The starting design is a 64-residue minibinder that lays three β-strands against the prephenate dehydratase domain of arogenate dehydratase 2 from Petunia hybrida. Every structure and every change in binding described here is computed, and none is measured in the lab.

Target sequence: RVAYQGVRGAYSESAAEKAYPNCEAVPCEQFDTAFEAVERWLVDRAVLPIENSLGGSIHRNYDLLLRHRLHIVGEVKLAIRHCLLANNGVKIEDLKRVLSHPQALAQCENNLTKLGLVREAVDDTAGAAKYIAFQQLKDAGAVASLAAARIYGLNVLAQDIQDDSDNVTRFLMLAR

Starting design: MRKYDAVRYFLWEDKNKPPVIMIIIRYKDENGNFDGYEVLIFRDPSKEQREELRKYAEEIEKKI

A model of the two together, with the target as the first chain:
């Protein structure tokens, strides 16, 4: 069992699966919860994003590493590949807006500008996908992973829409 | 003058990968407020470097 912060379909879930094939990935609402789950023996490991090649260091996670007594046992790099997702029957020309994390939107700026979409920031990529599916929005798409498309039953209108193909996030693997 | 607020030394060795040392230092200002991080990463350190870096982190910890 491997804890991560986010909802199903998050890139952190993909990182957990890459680091530990066939693991049971356990979503946590907050990073603190993932750390505590390892400390309490509720899970075996946690994955923690620490740096993205385009966005730099994730400074708040350094504080968690200082406050908790977990060990780093490895690292994994995950290529970040953004997809434009929408509900079934929705075409690109139907979209007026696109939802995602601010960093993901910035990473796709040129492609989203070419499509003429209004960018709306939300807390995370997988959450954006979940939201449009749950609300059955017909005028909004989401920028998220292919895994999120499968989990939430969304159509992939475009793949690899990030502007820079060298988009990698470094995750640390934590243990007691 | 910024002061040491916290320090932690990490060493990990992945299968088929060279060892990595990471030292995280948190600073505070004269009022005790957060004053930044310094993160040092050393990939494939020698045994001598590992000892030196461990001692470096220990000396910082003594000053907290």
């Amino acid at each position: 069992r491997v804890a991560y912060q986010g909802v199903r379909g998050a890139y952190s879930e993909s990182a957990a699966e890459k680091a530990y094939p066939n693991c049971e990935a356990v979503p946590c609402e907050q990073f603190d919860t993932a750390f505590e789950a390892v400390e309490r023996w509720l899970v075996d490991r946690a994955v923690l994003p620490i740096e993205n090649s385009l966005g730099g260091s994730i400074h708040r996670n350094y504080d968690l590493l200082l406050r908790h007594r977990l060990h780093i046992v490895g690292e994994v790099k995950l290529a970040i590949r953004h997809c434009l997702l929408a509900n079934n029957g929705v075409k690109i020309e139907d979209l007026k807006r696109v939802l995602s994390h601010p960093q993901a939107l910035a990473q796709c700026e040129n492609n989203l500008t070419k499509l003429g979409l209004v960018r709306e920031a939300v807390d995370d990529t997988a959450g954006a996908a979940k939201y449009i599916a749950f609300q059955q929005l017909k005028d909004a798409g989401a920028v998220a992973s292919l895994a999120a498309a499968r989990i939430y039953g969304l159509n992939v209108l475009a793949q690899d829409i990030q502007d820079d193909s060298d988009n990698v996030t470094r995750f640390l693997m934590l243990a007691r | 003058m910024r002061k040491y607020d916290a320090v932690r030394y990490f060493l990990w060795e992945d299968k088929n990968k060279p060892p990595v040392i990471m030292i995280i230092i948190r600073y505070k200002d004269e009022n005790g407020n957060f004053d930044g991080y310094e993160v040092l990463i050393f990939r494939d350190p020698s045994k001598e470097q590992r000892e030196e870096l461990r001692k470096y982190a220990e000396e910082i910890e003594k000053k907290i």

On one side of the site, binder Ala6, Ile24, Arg26, Tyr37 and Val39 cover a target helix bearing His59, Tyr62, Asp63, Leu65 and Leu66. Where that helix ends, binder Arg8 hydrogen-bonds to the target backbone. Binder Phe10, Trp12 and Asp14 continue along the target strand from Ile72 to Glu75, and binder Arg43 pairs with Glu75 near target Arg170. Each candidate is made from the parent sequence, meaning the best design so far, and is compared with it.

The first candidate carries F10V and I24R. In the parent, Phe10 rests on target Leu65 and Ile72, and Ile24 on target Tyr62, Leu65 and Leu66. Predicted binding is greatly reduced, and both substitutions are dropped. The model cannot place this binder reliably, so its contacts cannot be read. Shrinking one hydrophobic side chain and putting a charge on another probably spoils the fit to a greasy surface.

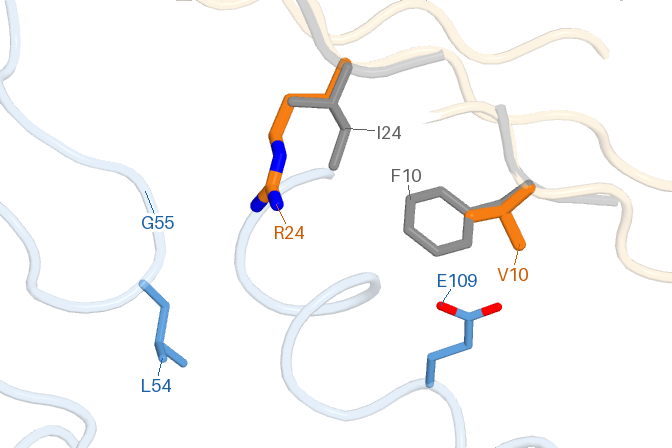
I24R and F10V near target Leu54, Gly55 and Glu109, with the old binder laid onto the new pose; in close-ups, old side chains are gray, new ones orange and target residues blue. In every panel, a dashed line is a polar contact in that particular model; only those that persist from model to model count as bonds in the text.

Y37M replaces the binder ring that lies against target His59, Tyr62 and Leu66. Predicted binding is essentially unchanged, and the parent stays. Met37 touches target Asp63 instead, while small contacts come and go elsewhere, which suggests that an aromatic ring is not essential here.

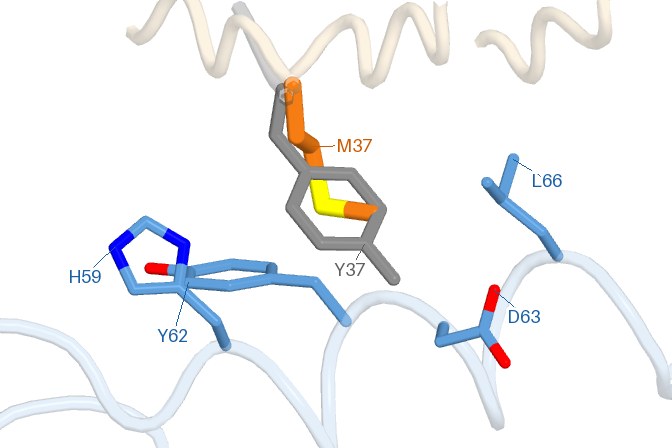
Y37M with target His59, Tyr62, Asp63 and Leu66.

Next come R8F and F10L. Binder Arg8 hydrogen-bonds to the backbone of target Leu65, His68 and Leu70 and leans on Arg69, beside the patch that Phe10 covers. By the model, this candidate is far less likely to bind, and it is discarded. No dependable pose emerges. Phenylalanine cannot donate hydrogen bonds to the carbonyls exposed at a helix end, a plausible cost, though the lost ring at position 10 may matter too.

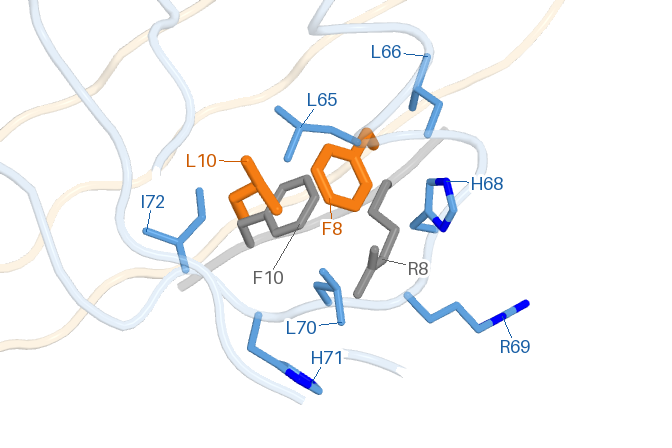
R8F and F10L with target Leu65, Leu66 and His68 through Ile72.

A6L and V39I enlarge two small binder residues, which touch target Leu66 and Tyr62 respectively. The pair comes out behind in the prediction and is not kept. Both new side chains retain their partners, but binder Arg8 trades its backbone hydrogen bond with target Leu70 for one with Leu66. The bulkier Leu6 may be nudging its strand neighbour out of place.

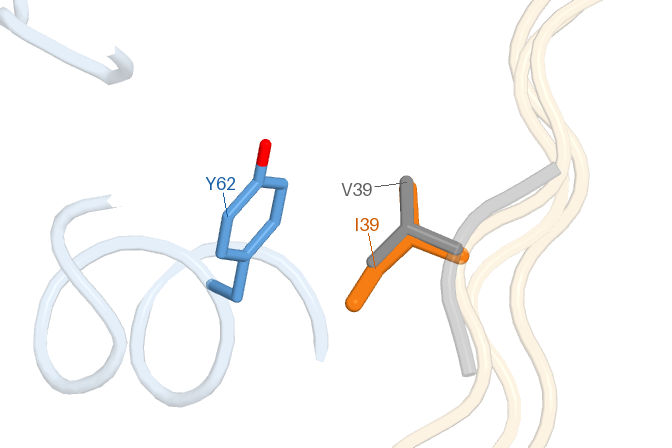
V39I beside target Tyr62.

Another candidate combines M22V, N31E and V39I. Binder Met22 only grazes target Leu65, Ile72 and Leu172, Asn31 sits in a loop with no lasting target contact, and Val39 meets target Tyr62. Predicted affinity is much lower, so the parent stands. With the binder's placement uncertain, contacts offer no explanation. One possibility is that a short, branched valine at position 22 leaves a gap in the hydrophobic face.

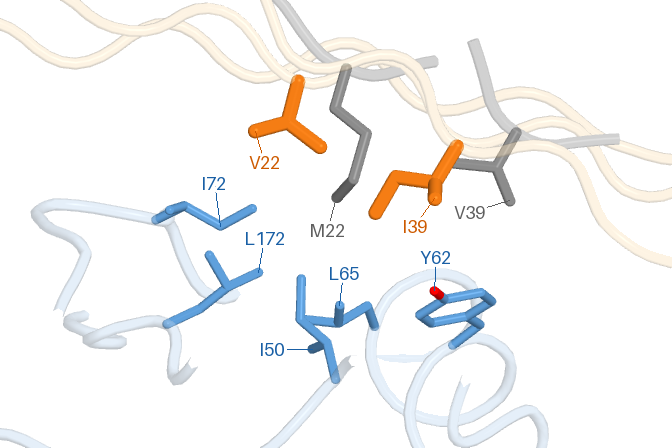
M22V and V39I with target Ile50, Tyr62, Leu65, Ile72 and Leu172.

F10H and W12Y alter neighbouring binder aromatics: Phe10 over target Leu65 and Ile72, and Trp12 across target Ile72, Val73, Gly74 and Leu172. Together they are expected to hurt badly, and neither is retained. The model finds no convincing arrangement for the complex. Both replacements are smaller, more polar rings, so aromatic character alone seems insufficient in at least one of these positions.

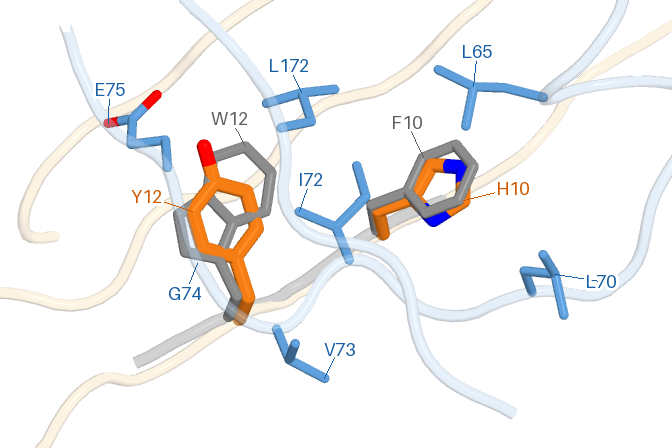
W12Y and F10H with target Leu65, Ile72, Val73, Gly74 and Leu172.

F10G, V20N and R43G arrive together. Besides Phe10 on its hydrophobic patch, they affect binder Val20, which brushes target Glu75, and Arg43, which forms a salt bridge with it. The candidate falls far behind in the prediction and is set aside, without a trustworthy pose. Glycine removes side-chain contacts and tends to destabilize strands, so both the interface and the binder's own sheet may suffer.

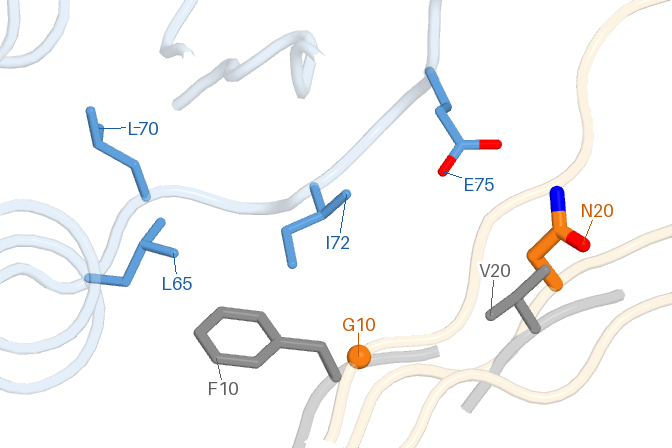
F10G and V20N with target Leu65, Leu70, Ile72 and Glu75.

The next substitutions are R8K, V39I and R54K. Binder Arg8 holds the end of the target helix, Val39 contacts target Tyr62, and Arg54, in the binder's helix, has no regular target partner. Predicted affinity is about the same, and the parent is kept. Lys8 still hydrogen-bonds to the backbone of target Leu65 and His68, suggesting that another long, positive donor can do this job. Ile39 stays on Tyr62, and its tolerance here hints that the accompanying substitutions caused the losses in earlier V39I candidates.

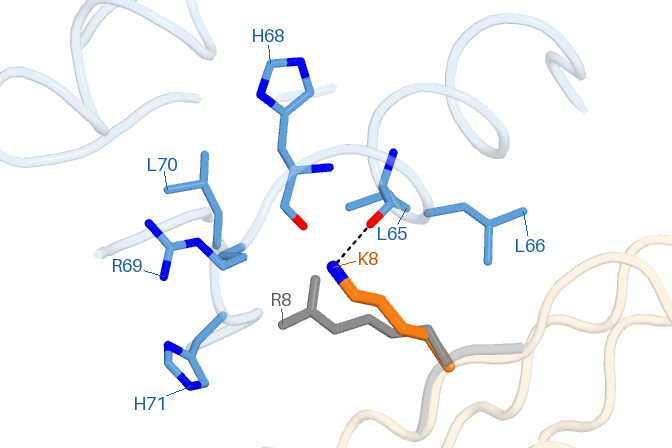
R8K with target Leu65, Leu66, His68, Arg69 and Leu70.

D14E, M22L and D35N follow. Binder Asp14 lies against target Gly74 and hydrogen-bonds to the backbone of Glu75, Met22 makes only glancing contacts, and Asp35 makes no consistent ones. Predicted binding is improved, and this becomes the parent sequence. Glu14 keeps the same interactions, Leu22 skims target Ile72 and Leu172, and binder Trp12 now also reaches Glu75. The longer glutamate may let the loop settle more comfortably, but the three substitutions cannot be credited separately.

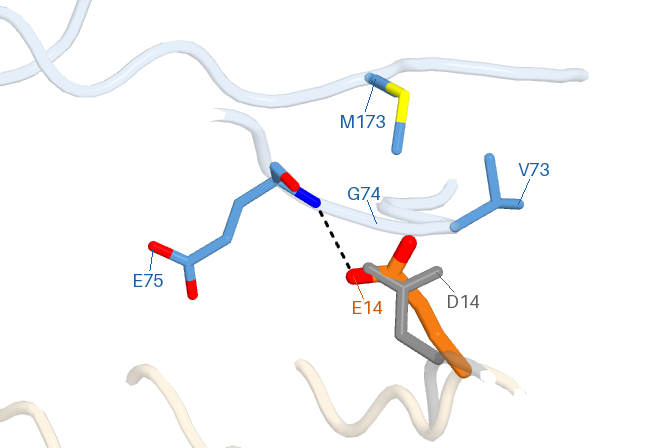
D14E with target Val73, Gly74, Glu75 and Met173.

On this parent, I24M and Y37V change two residues facing the target helix, where Ile24 covers Tyr62, Leu65 and Leu66 and Tyr37 meets His59 and Tyr62. Predicted affinity drops sharply, and the pair is rejected. The model no longer settles on a pose. Since methionine was tolerated at position 37, the cause may be valine's short reach, the loss of isoleucine's shape at position 24, or both.

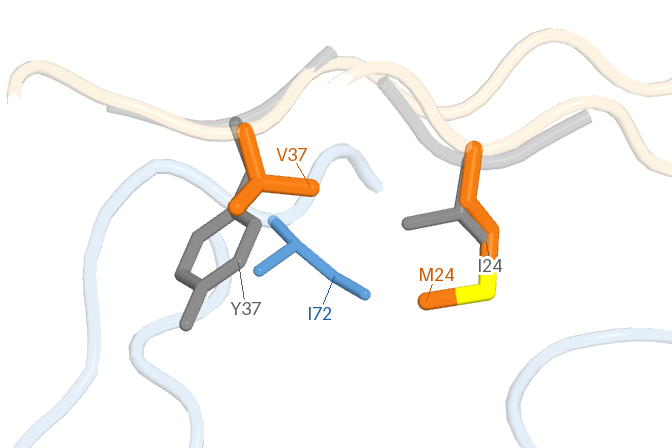
Y37V and I24M with target Ile72, the old binder laid onto the new pose.

I41T and E61N involve binder residues with no persistent target contact, one in the third strand and one in the helix. The candidate comes out ahead in the prediction, and both substitutions are carried forward. Thr41 now touches target Arg170 and hydrogen-bonds to it. A polar partner for that arginine is the likeliest source of the gain, although Asn61, still off the interface, could contribute indirectly.

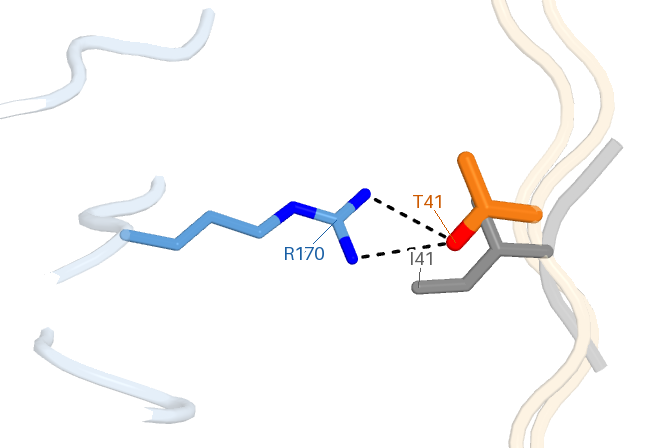
I41T beside target Arg170.

E14D, T41E and F42Y are tried next. In the parent, Glu14 engages target Gly74 and the Glu75 backbone, Thr41 bonds to target Arg170, and Phe42 has no stable target partner. Predicted binding hardly moves, so the parent remains. Glu41 forms a salt bridge with Arg170 but sits near the like charge of Glu75, while Asp14 loses the backbone hydrogen bond. Gains and losses may be cancelling.

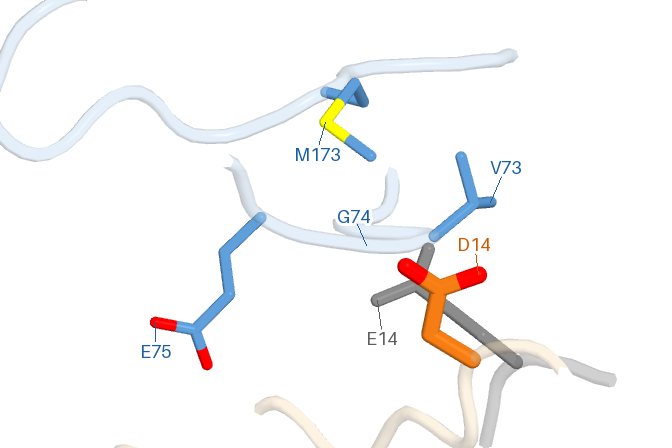
E14D with target Val73, Gly74, Glu75 and Met173.

R43E reverses the charge of a binder residue that pairs with target Glu75 while lying close to target Lys77 and Arg170. The prediction comes out about level, and arginine stays. Glu43 makes no lasting contact with the target. In such mixed surroundings, the arginine's attraction and repulsions perhaps roughly balance, leaving little to lose.

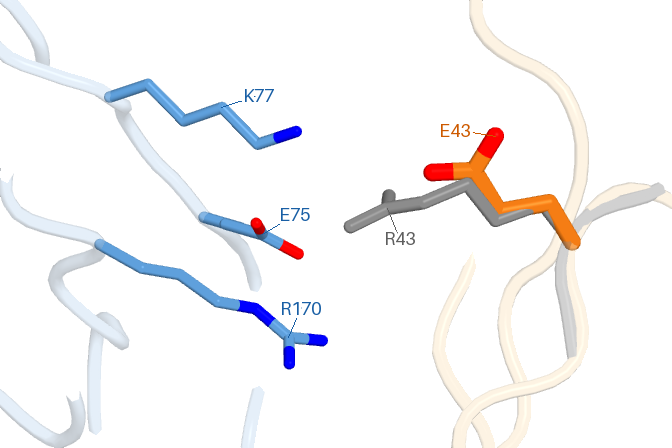
R43E with target Glu75, Lys77 and Arg170.

M1G and L22M change the binder's first residue, which does not engage the target, and Leu22, which lightly touches target Ile72, Arg170 and Leu172. By the model, the candidate is slightly more likely to bind, and it becomes the parent. The restored Met22 also brushes target Ile50 and Leu65, so its flexible chain may fill the space a little better, though an effect of Gly1 cannot be excluded. This also hints that M22L was a passenger in the earlier gain.

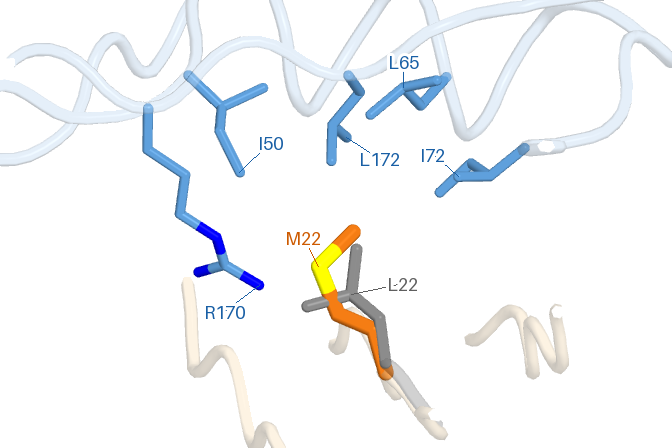
L22M with target Ile50, Leu65, Ile72, Arg170 and Leu172.

R8D, E14S and Y37N span the interface. Binder Arg8 bonds to the end of the target helix, Glu14 bonds to the target Glu75 backbone, and Tyr37 lies on target His59, Tyr62 and Leu66. Predicted binding is severely reduced, and none of the three is kept. There is no reliable pose to inspect. Aspartate would be a poor partner for backbone carbonyls, and the shorter residues at positions 14 and 37 may give up contacts as well.

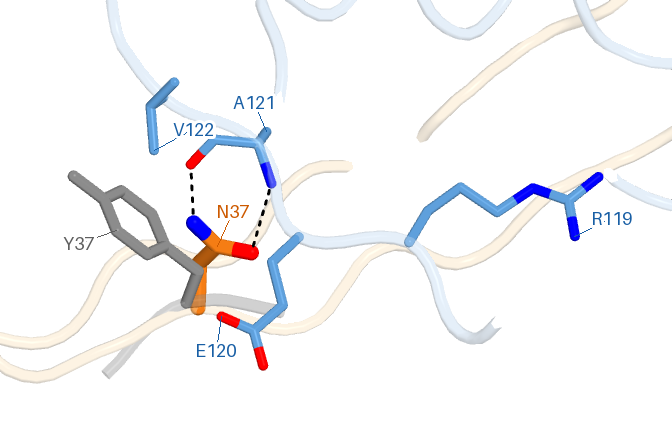
Y37N with target Arg119, Glu120, Ala121 and Val122, the old binder laid onto the new pose.

Then come A6K, E14D and Y56L. Binder Ala6 touches target Leu66, Glu14 holds target Gly74 and Glu75, and Tyr56 has no regular target contact. Predicted affinity is lower, leaving the parent in place. Lys6 adds a hydrogen bond to the Leu66 backbone, but Asp14 now only skims the target strand, and binder Thr41 loses its hydrogen bond to target Arg170. The shortened acid is a reasonable suspect, as is extra bulk at position 6.

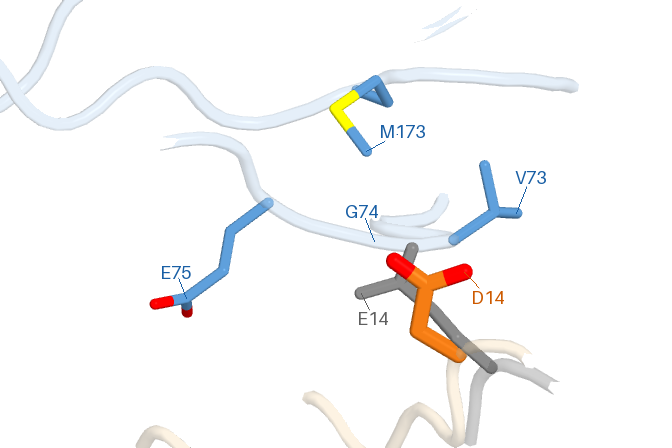
E14D beside target Val73, Gly74, Glu75 and Met173.

T41E now appears alone, replacing the binder threonine that hydrogen-bonds to target Arg170. It is expected to help slightly and joins the parent sequence. Glu41 makes a salt bridge with Arg170, which apparently outweighs its closeness to target Glu75. The modest gain fits the idea that its companions offset it when it came with E14D and F42Y.

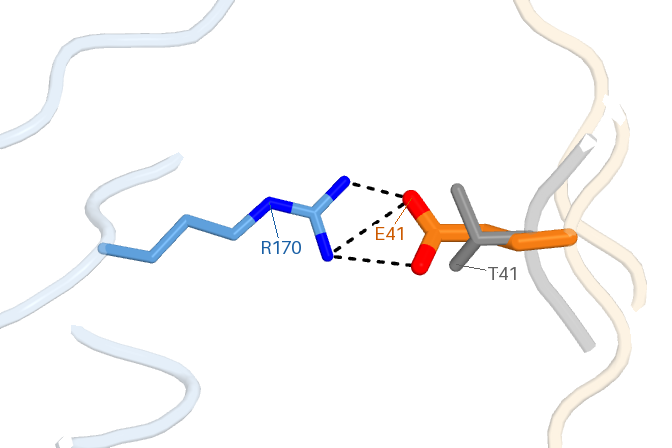
T41E beside target Arg170.

K17R changes a binder loop residue that just reaches target Glu75. Predicted binding is effectively unchanged, so lysine is retained. Arg17 gains a hydrogen bond to the Glu75 backbone. Such a bond from a loop may barely repay the cost of displacing water and fixing a flexible side chain.

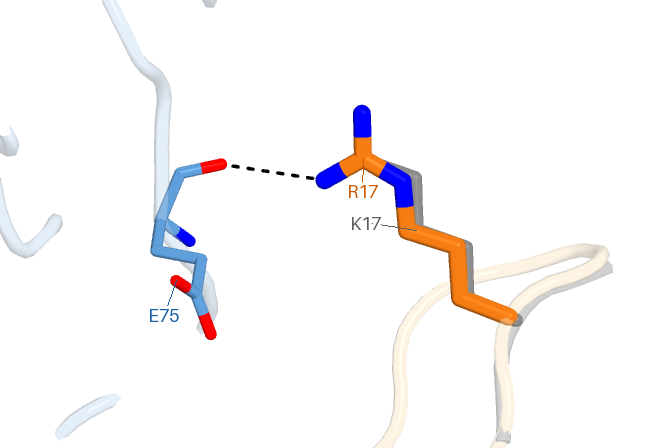
K17R beside target Glu75.

W12R and I24F replace the binder tryptophan spread over target Ile72, Val73, Gly74 and Leu172, and the isoleucine set against target Tyr62, Leu65 and Leu66. The candidate comes out far behind in the prediction and is dropped. Arg12 forms a salt bridge with target Glu75, but leaves Leu172 and approaches the positive Arg170. Phe24 keeps the same helix partners, while binder Arg8 and Glu14 each lose a hydrogen bond to the target backbone. Lost hydrophobic cover, charge repulsion and crowding by the phenylalanine could all contribute.

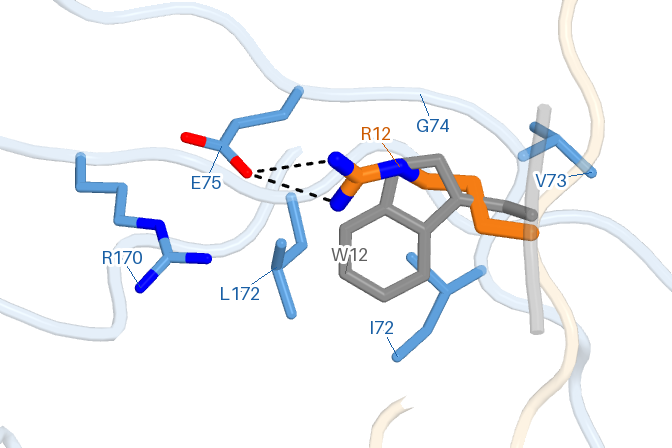
W12R with target Ile72, Val73, Gly74, Glu75, Arg170 and Leu172.

The best design overall is the parent produced by the lone T41E substitution: GRKYDAVRYFLWEEKNKPPVIMIIIRYKDENGNFNGYEVLEFRDPSKEQREELRKYAEEINKKI

It differs from the start by M1G, D14E, D35N, I41E and E61N. By the model, it is far more likely to bind than the starting design, and its interface is predicted with confidence.

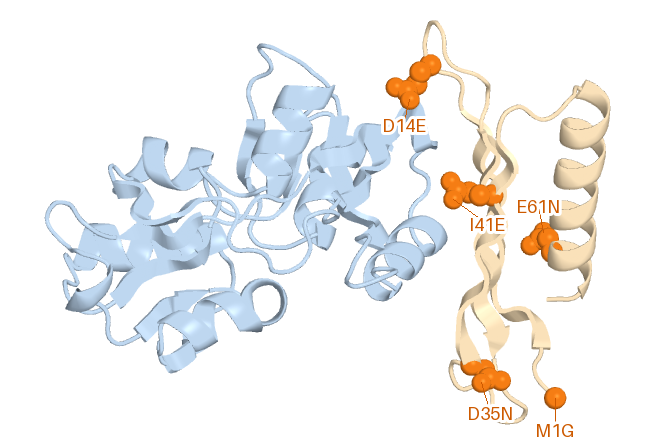
The whole final complex, with the target pale blue, the binder pale orange and side chains that differ from the start as orange spheres.

Against this target, the predictions favor a hydrophobic centre, with binder Phe10, Trp12 and Ile24 covering target Tyr62, Leu65, Leu66, Ile72 and Leu172. Every candidate that alters this trio has much lower predicted affinity, although none changes just one residue. Beside it, binder position 8 appears to need a long, positive donor, arginine or lysine, for the backbone at the end of the target helix. Position 37 accepts tyrosine or methionine, position 39 valine or isoleucine, and methionine may have a small edge over leucine at position 22.

The predicted gains seem to come mostly at the rim, from glutamate at binder position 41 facing target Arg170 and, less certainly, glutamate at position 14 reaching the target Glu75 backbone. The substitutions tried alone at positions 17 and 43 make little difference, and the salt bridge from binder Arg26 to target Asp63 remains untested. The predictions argue against shrinking the hydrophobic centre or making it polar or charged, against removing the donor at position 8 and, more tentatively, against bulk at position 6 or short side chains at positions 22 and 37.